Designing an antibody against ribosomal protein uL10

A surface that mixes carboxylates, exposed backbone and hydrophobic side chains poses a chemical problem: a binder must cover the greasy parts while replacing the water it strips from the polar ones. Here an antibody Fv faces such a site on the large ribosomal subunit protein uL10 of Flavobacterium psychrophilum. All structures and binding effects below are computed, not measured.

Target sequence: MTREEKSIAIGDLTEKLAGTNILYVADISGLNAETTSNLRRACFKAGIKLEVVKNTLLVKAMEASDKDFGDLPLTLKGNTSIFFADVANGPAKIIKDFRKKSDKPLLKGAFINDEIYIGDNLLDSLVNLKSRDEVIGEIIGLLQSPAKRVIAALLNNAESKGEVAE

Starting antibody: VH: EVQLVESGGGLVQPGGSLRLSCAASGFKFRNAQMNWVRQAPGKGLEWVGQIRTKSYGYTTHYAESVKGRFTISRDDSKNSLYLQMNSLKTEDTAVYYCARSNPYHPRFFYWGQGTTVTVSS VL: DIVMTQTPLSLSVTPGQPASISCKSSQSLLDEFGRNLLNWVLQKPGQSPQRLIYEASKRFSGVPDRFSGSGSGTDFTLKISRVEAEDVGVYYCMQYLTLLTFGQGTKLEIK

Structure prediction before any mutation:
């Protein structure tokens, strides 16, 4: 890979990292072509973008990011694939399904709403994790009543005050 | 805005004990590997020790000069880092800083304000 | 332990002139991703340390472009293209490949 190609790849990864609050890193190596195709199809149906990446490029993209990935880069050894998701437990459910019949995908870690999860032993916990969207959906449901606009205004004001109060 | 504010410094006699605290804000403290660094009067910076995150078992490492006498701990629910100093010696007199480091996220390297510990008779 | 050696330990510079500080490590600071895990830190008189350079050559946000870092492996250099009065203080190199280790410091003074 040329220096120009590396720079473009790092830029693309950096943009993807900036645009997501939910990502998982895992090892999907050793899956046969049929299983890999099924994994990609399951991810597509779930709105999850699955990408194989070079660890050196991903580490550089994480370094360039404004997001705080904590100790997650320490897990980037061997073969790495990224799951970019909109639902916190989405990739965990898919990984667990495929693990019923295979030793892979092997979870390395996850970044979920600024929280870092490290290790395959957390897979079951991540499957049960309530997503930010699920919490927001519960709030939206409450907003079908006359009290909804007050709750939404308080939430928006708290976020705005947090940003402005700095 | 990231803030690291140390407290608990003071005057203590040799052989005494003191507990330092560091209050963190402006970042996810539970994701951060944290350090204590000290600077004796008129001297350079000296690393004291490090504590890792929960994901790495809160393991600690210490400089040889403080091993067995100092203990680093943290409370992630309070965004707080601690340094318990026992069997203090006059050479432990220094300004003590807390600092965040991460070899894979060097942009998230932060220093605290410092708290002064004086060990004298 | 990785030993960090700075030269010179003291430097007196006429305002507007360049300054150069060397830092040598006892082992390579390259990680498995080809990054040099070395920072430069400035401590101004009466202040806590402040960050200048990470990864040997990258400036932290807000650091003037007159500061530049270079080097790889075991040999590193911090350069100030035009020293200003606000640049006085003690400069430390710091490795973060294995725990943290500091150089002895280089005191920069205005002549």
């Amino acid at each position: 890979m040329t220096r120009e190609e590396k720079s473009i790849a790092i830029g693309d990864l950096t943009e993807k990292l900036a645009g997501t609050n939910i990502l998982y890193v895992a090892d999907i190596s050793g899956l046969n072509a049929e299983t890999t195709s099924n994994l990609r199809r399951a991810c597509f149906k779930a709105g999850i973008k699955l990408e194989v990446v070079k660890n050196t490029l991903l580490v550089k993209a994480m370094e360039a990011s404004d997001k705080d990935f904590g100790d997650l880069p320490l897990t980037l050894k061997g073969n790495t694939s990224i799951f970019f998701a909109d639902v916190a437990n989405g990739p965990a459910k898919i990984i667990k399904d495929f693990r019923k019949k295979s030793d892979k995908p092997l979870l390395k870690g996850a970044f979920i709403n600024d929280e870092i999860y490290i290790g395959d032993n957390l897979l079951d916990s991540l499957v049960n994790l309530k997503s930010r969207d699920e919490v927001i959906g519960e709030i939206i449901g409450l907003l079908q009543s006359p009290a909804k606009r007050v709750i939404a205004a308080l939430l928006n004001n708290a976020e705005s005050k947090g940003e402005v109060a700095e | 805005e990231v803030q690291l504010v140390e407290s608990g410094g003071g005057l203590v006699q040799p052989g005494g004990s003191l507990r330092l605290s560091c209050a963190a804000s402006g970042f996810k403290f539970r994701n951060a590997q944290m350090n204590w660094v000290r600077q004796a009067p008129g001297k350079g910076l000296e690393w004291v020790g490090q504590i890792r995150t929960k994901s790495y078992g809160y393991t600690t490492h210490y400089a040889e000069s403080v091993k067995g006498r100092f203990t680093i701990s943290r409370d992630d629910s309070k965004n707080s880092l601690y340094l318990q100093m026992n069997s203090l010696k006059t050479e432990d007199t220094a300004v003590y800083y807390c600092a965040r480091s991460n070899p894979y996220h060097p942009r998230f390297f932060y220093w605290g304000q410092g708290t002064t510990v004086t060990v004298s008779s | 332990d990785i030993v960090m050696t700075q030269t010179p330990l003291s430097l007196s510079v006429t305002p507007g002139q360049p300054a150069s500080i060397s830092c040598k490590s006892s082992q390579s600071l390259l990680d498995e991703f080809g990054r040099n895990l070395l920072n430069w830190v400035l401590q101004k008189p009466g202040q806590s340390p402040q960050r200048l350079i990470y990864e040997a050559s990258k400036r932290f946000s807000g650091v003037p472009d007159r500061f530049s870092g270079s080097g790889s492996g075991t040999d590193f250099t911090l350069k100030i293209s035009r020293v200003e009065a606000e640049d006085v203080g003690v400069y430390y190199c710091m490795q973060y490949l294995t725990l943290l280790t500091f150089g002895q410091g280089t005191k920069l003074e205005i002549k």

Antibody residues are labelled VH or VL and numbered sequentially along each chain; unlabelled residues belong to the target. Each variant is made from, and compared with, the best design so far, called the parent.

We begin with VH Ser55Ala in CDR-H2, where the serine rests against Ile118. The substitution is predicted to be deleterious. The variant yields no reliable model of the complex, so contacts cannot explain the result.

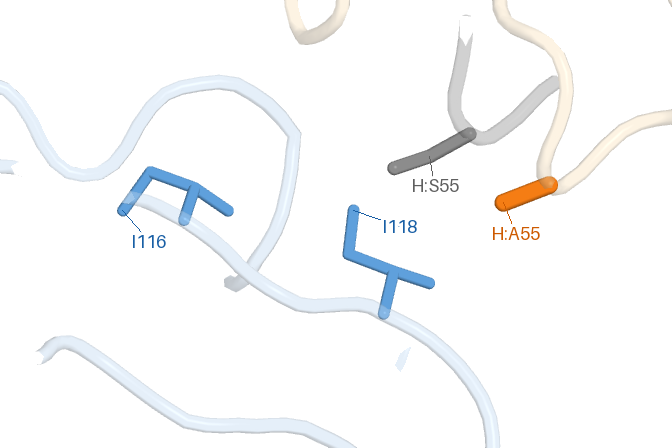
VH Ser55Ala near Ile116 and Ile118, with the old side chain gray, the new one orange and target residues blue. Throughout, dashed lines are the polar contacts of just the one model drawn; the discussion ignores those that don't recur across predictions.

VH Arg100Tyr replaces a CDR-H3 arginine that forms a salt bridge with Asp68. Computed binding goes down sharply. The new binding geometry is uncertain, but tyrosine has no positive charge to offer the aspartate, which is a plausible cause.

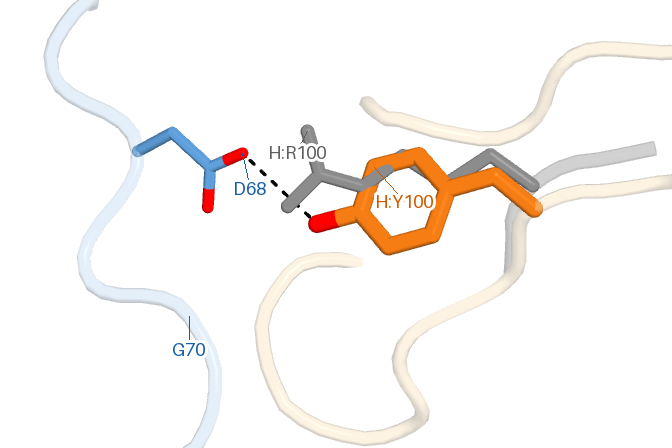
VH Arg100Tyr with Asp68 and Gly70.

Further along CDR-H3, VH His105Lys exchanges a ring lying against Met62 and Phe69 for a flexible cation. The variant scores below the parent. It cannot be placed reliably on the target, so lost ring packing is only a tentative explanation.

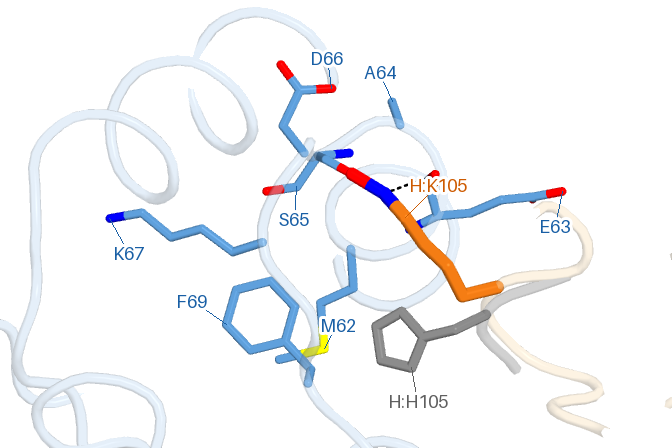
VH His105Lys beside Met62 through Lys67 and Phe69.

VH Gln33Arg alters a CDR-H1 glutamine that has no consistent partner on the target. The modelled interface improves, and this variant becomes the parent. The arginine forms a salt bridge with Asp71, which now hydrogen-bonds to VH Asn102 in place of VH Thr53. Length and charge probably let arginine engage a carboxylate that glutamine misses.

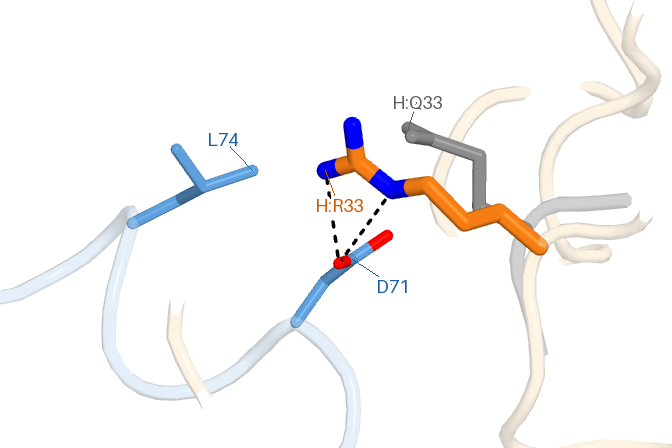
VH Gln33Arg with Asp71 and Leu74.

VH Ser55Asp puts an acid in place of the serine touching Ile118. The predicted effect is neutral, and the parent stays. Aspartate keeps that contact and hydrogen-bonds to the Ile118 backbone, while VH Arg30 and VH Asn31 bond to the Ile116 backbone. Losses elsewhere, including the bond from VH Asn102 to Asp71, may offset these gains.

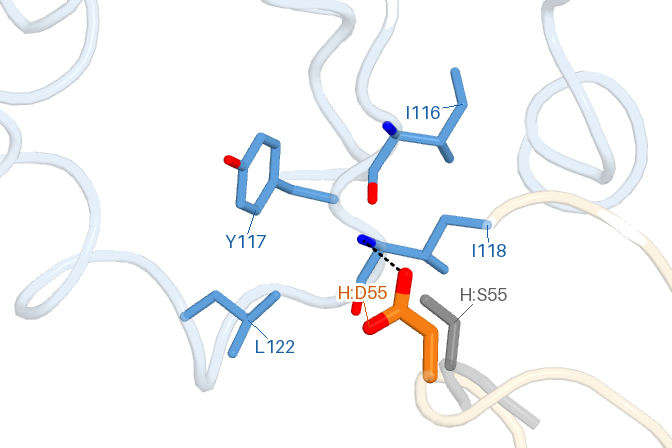
VH Ser55Asp near Ile116, Tyr117, Ile118 and Leu122.

VH Tyr104Phe removes the hydroxyl from a CDR-H3 ring seated on Pro73 and Leu74. Computed binding goes up, and the substitution is carried forward. Phenylalanine keeps those neighbours and also reaches Val59, suggesting that this hydrophobic patch prefers a wholly nonpolar ring. Other shifts may contribute: VH Asn31 bonds to the Asp68 backbone, and VL Glu32 pairs with Lys77.

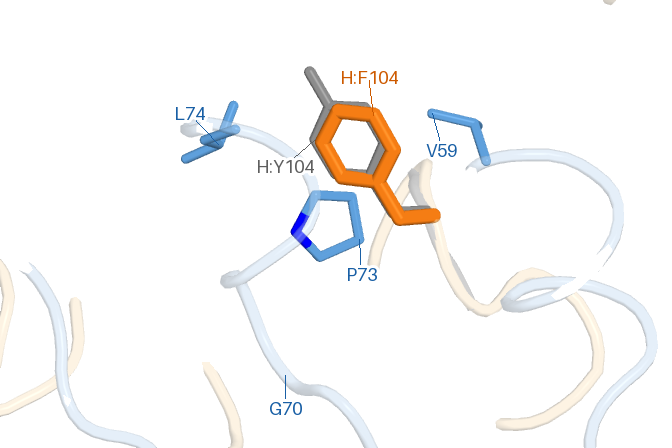
VH Tyr104Phe among Val59, Gly70, Pro73 and Leu74.

VH Ser55Ala returns on this parent, again removing the hydroxyl beside Ile118. The variant scores level with the parent and is not kept. Alanine still touches Ile118, so the hydroxyl seems dispensable here. Given the earlier penalty, its value apparently depends on the rest of the design.

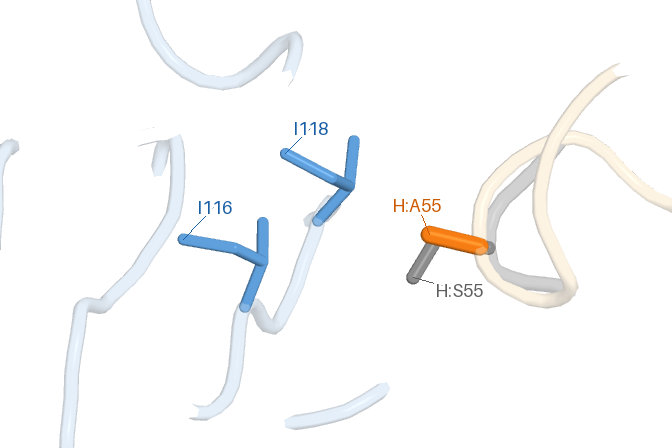
VH Ser55Ala near Ile116 and Ile118, with the old binder superimposed on the new pose.

VH Lys28Thr shortens a CDR-H1 lysine that lies against Asp114 and forms a salt bridge with Glu115. Computed binding is essentially unchanged, so the lysine stays. Threonine only grazes Asp68 and Asp114, while VH His105 gains contact with Asp68. The lost bridge may be worth little, as is common for charge pairs exposed to water.

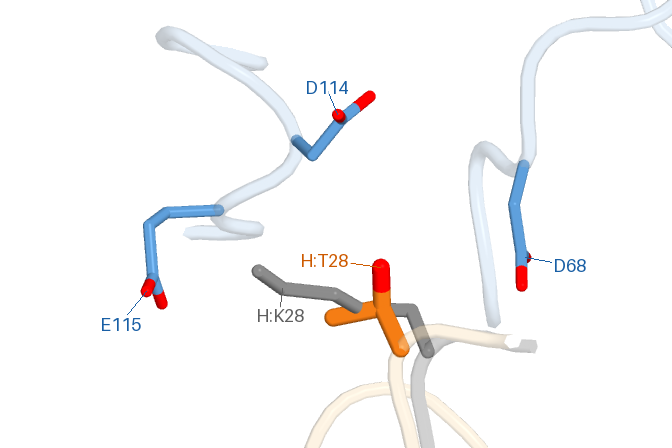
VH Lys28Thr with Asp68, Asp114 and Glu115.

VH Arg33Gln restores glutamine in place of the arginine paired with Asp71. The modelled interface deteriorates severely. Glutamine again finds no lasting partner, and VH Tyr56 and VH Asn102 lose their hydrogen bonds to Asp71, although VH Thr53 regains its own. The reversion supports the idea that the arginine anchors this region.

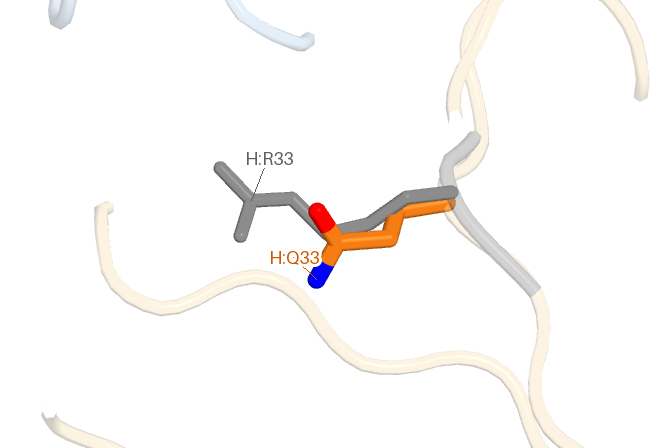
VH Arg33Gln, with the old binder superimposed on the new pose.

VH His105Lys is now applied to a parent whose histidine lies against Phe69 and Gly70 and hydrogen-bonds to their backbone. The variant scores far below the parent. Lysine instead touches Glu63 and bonds to the backbone of Ser65 and Lys67, while VH Tyr56 and VH Asn102 lose their bonds to Asp71. The new contacts appear to be poor compensation in this setting.

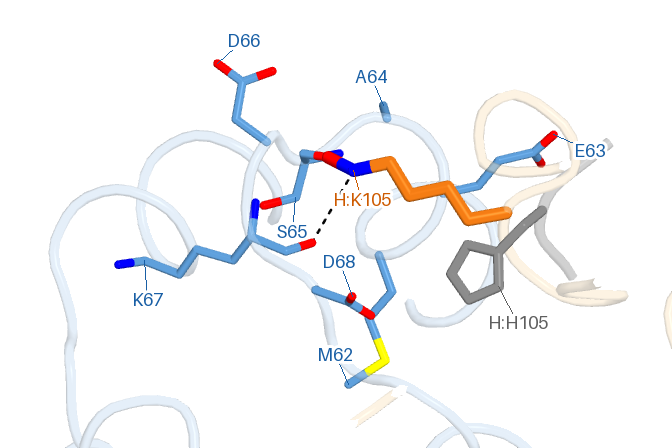
VH His105Lys alongside Met62 through Asp68.

The next variant combines VH Asn102Ala with VH His105Lys, replacing both the amide bonded to Asp71 and the ring at Phe69 and Gly70. Together they are predicted to be neutral, and neither is kept. Alanine makes no persistent contact, and lysine bonds to the backbone of Glu63 and Ser65. Since the lysine alone is so costly on this parent, the alanine seems to relieve its penalty, though the contacts do not show how. Effects within a loop need not add up.

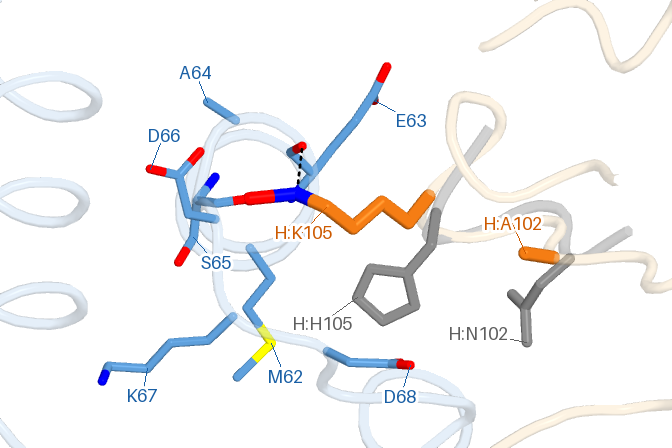
VH Asn102Ala and VH His105Lys with Met62 through Asp68.

VH Asn31Ser shortens a CDR-H1 residue that touches Ile116 and hydrogen-bonds to the backbone of Asp68 and Asp114. Computed binding goes down. Serine only brushes Gly70, Asp71 and Ile116, and is probably too short to bridge the target loops as asparagine does.

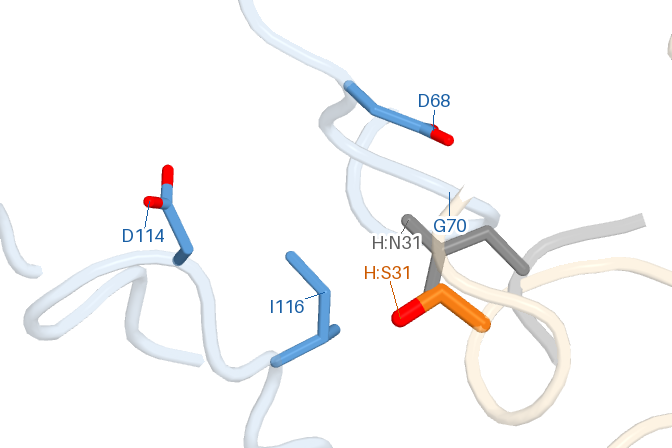
VH Asn31Ser among Asp68, Gly70, Asp114 and Ile116.

VH Arg107Gln changes a CDR-H3 arginine that pairs with Asp66 and bonds to the backbone of Glu63, Ala64 and Ser65. This is predicted to be deleterious. Glutamine holds none of those contacts. A target helix ends here, and the free carbonyls typical of such an end, together with the nearby acid, likely suit arginine's charge and hydrogen-bond donors.

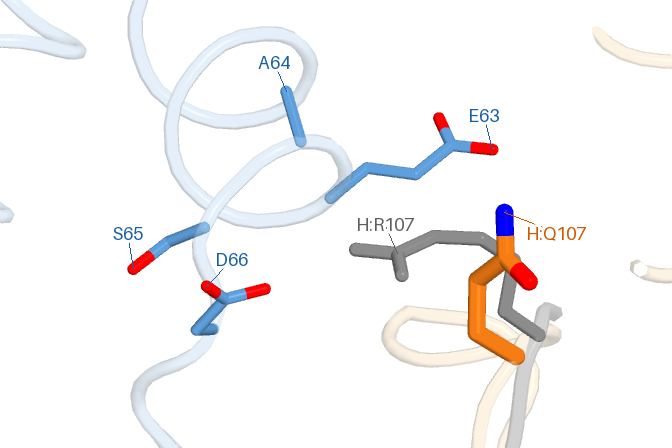
VH Arg107Gln with Glu63, Ala64, Ser65 and Asp66.

In CDR-L1, VL Phe33Ile puts a branched side chain where a ring covers Asn55, Thr56 and Val59 on a target helix. A large drop in computed binding follows. Isoleucine keeps Thr56 and Val59 but misses Asn55, and hydrogen bonds from VH to Phe69 and Asp71 also disappear. The broad ring may help seat the whole antibody in a way that hydrophobicity alone cannot.

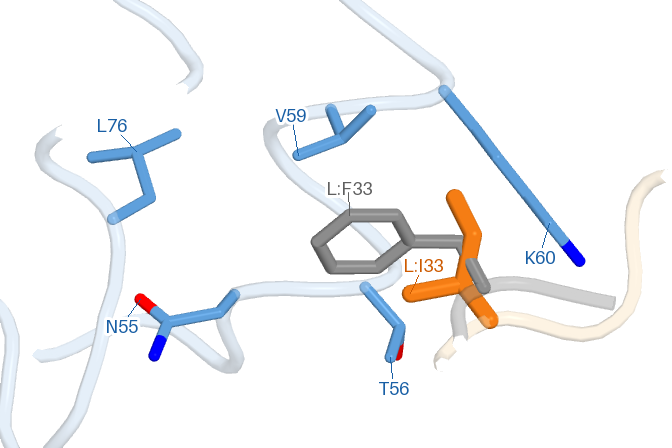
VL Phe33Ile near Asn55, Thr56, Val59, Lys60 and Leu76.

VH Lys28Thr is next paired with VH Tyr56Leu. The lysine contacts Asp114 and Glu115, while the CDR-H2 tyrosine touches Asp71, Leu74 and Ile118 and bonds to the Asp71 backbone. The pair is predicted to be beneficial, and both enter the parent. Threonine makes only glancing contact, leucine sits against Asp71 and Leu74, and VH Arg33 now nestles against Asp71 too. Because VH Lys28Thr alone is neutral on the same parent, leucine probably drives the gain, perhaps through a better fit beside Asp71. It is not tested alone, so it may need the threonine.

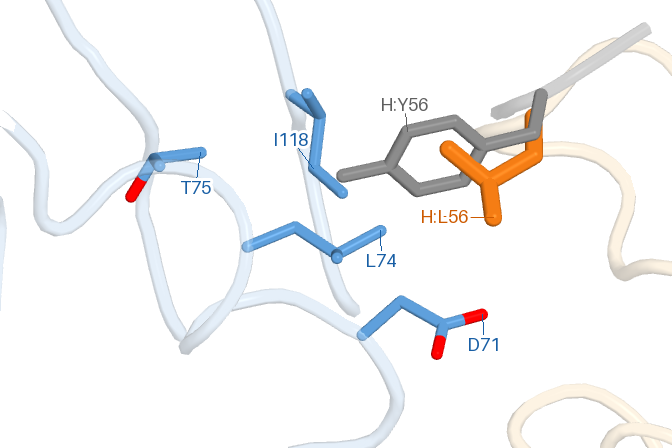
VH Tyr56Leu with Asp71, Leu74, Thr75 and Ile118.

On this parent, VH His105Lys replaces a histidine that touches Asp68 as well as holding Phe69 and Gly70. The modelled interface deteriorates. Lysine again turns to Glu63, Ser65 and Lys67, and VH Arg107 loses its backbone bonds to Ala64 and Ser65. The cations may be competing for the same stretch of backbone.

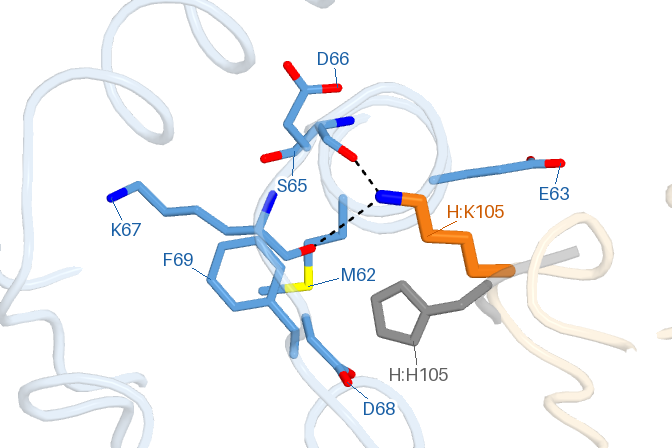
VH His105Lys near Met62, Glu63 and Ser65 through Phe69.

VH Thr53Ser removes a methyl group from a CDR-H2 residue in marginal contact with Asp71. Computed binding holds steady, and the parent is retained. Serine makes the same faint contact, so the methyl probably contributes little.

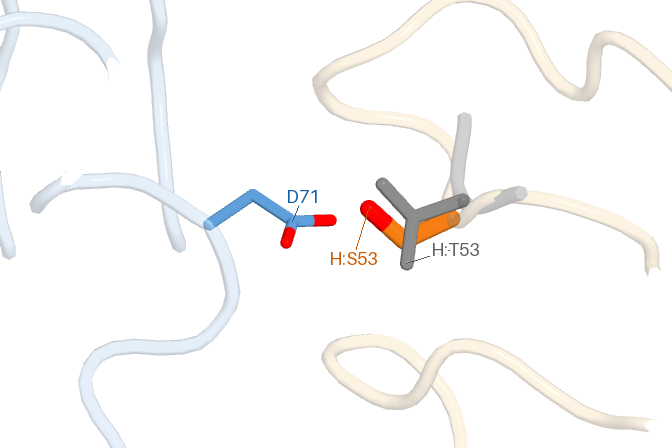
VH Thr53Ser beside Asp71.

The best design overall carries VH Lys28Thr, VH Gln33Arg, VH Tyr56Leu and VH Tyr104Phe. It scores far above the starting antibody, and its interface is predicted with confidence.

Final sequence: VH: EVQLVESGGGLVQPGGSLRLSCAASGFTFRNARMNWVRQAPGKGLEWVGQIRTKSLGYTTHYAESVKGRFTISRDDSKNSLYLQMNSLKTEDTAVYYCARSNPFHPRFFYWGQGTTVTVSS VL: DIVMTQTPLSLSVTPGQPASISCKSSQSLLDEFGRNLLNWVLQKPGQSPQRLIYEASKRFSGVPDRFSGSGSGTDFTLKISRVEAEDVGVYYCMQYLTLLTFGQGTKLEIK

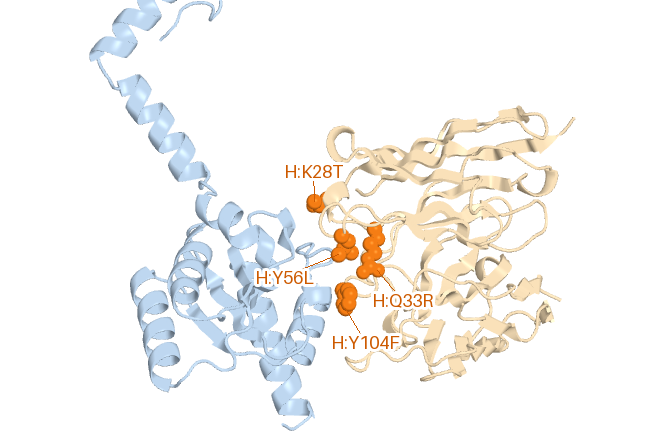
The final complex, with the target pale blue, the antibody pale orange and side chains that differ from the start as orange spheres.

Against this target, the predictions favor arginines facing the acidic loop: VH Arg33 at Asp71, VH Arg100 at Asp68, and VH Arg107 at Asp66 and the adjoining helix end. They also favor side chains that fit exposed backbone, with VH Asn31 spanning Asp68 and Asp114, and VH His105 holding Phe69 and Gly70. For nonpolar contact, the preferred residues are VH Phe104 over Pro73 and Leu74, an aromatic VL Phe33 on the helix, and VH Leu56, at least alongside VH Thr28.

VH positions 28 and 53 appear tolerant, as does VH position 55 in later parents. The predictions argue against removing those arginines, shortening VH Asn31, trading the VL Phe33 ring for isoleucine, or putting lysine at VH position 105 while VH Asn102 remains.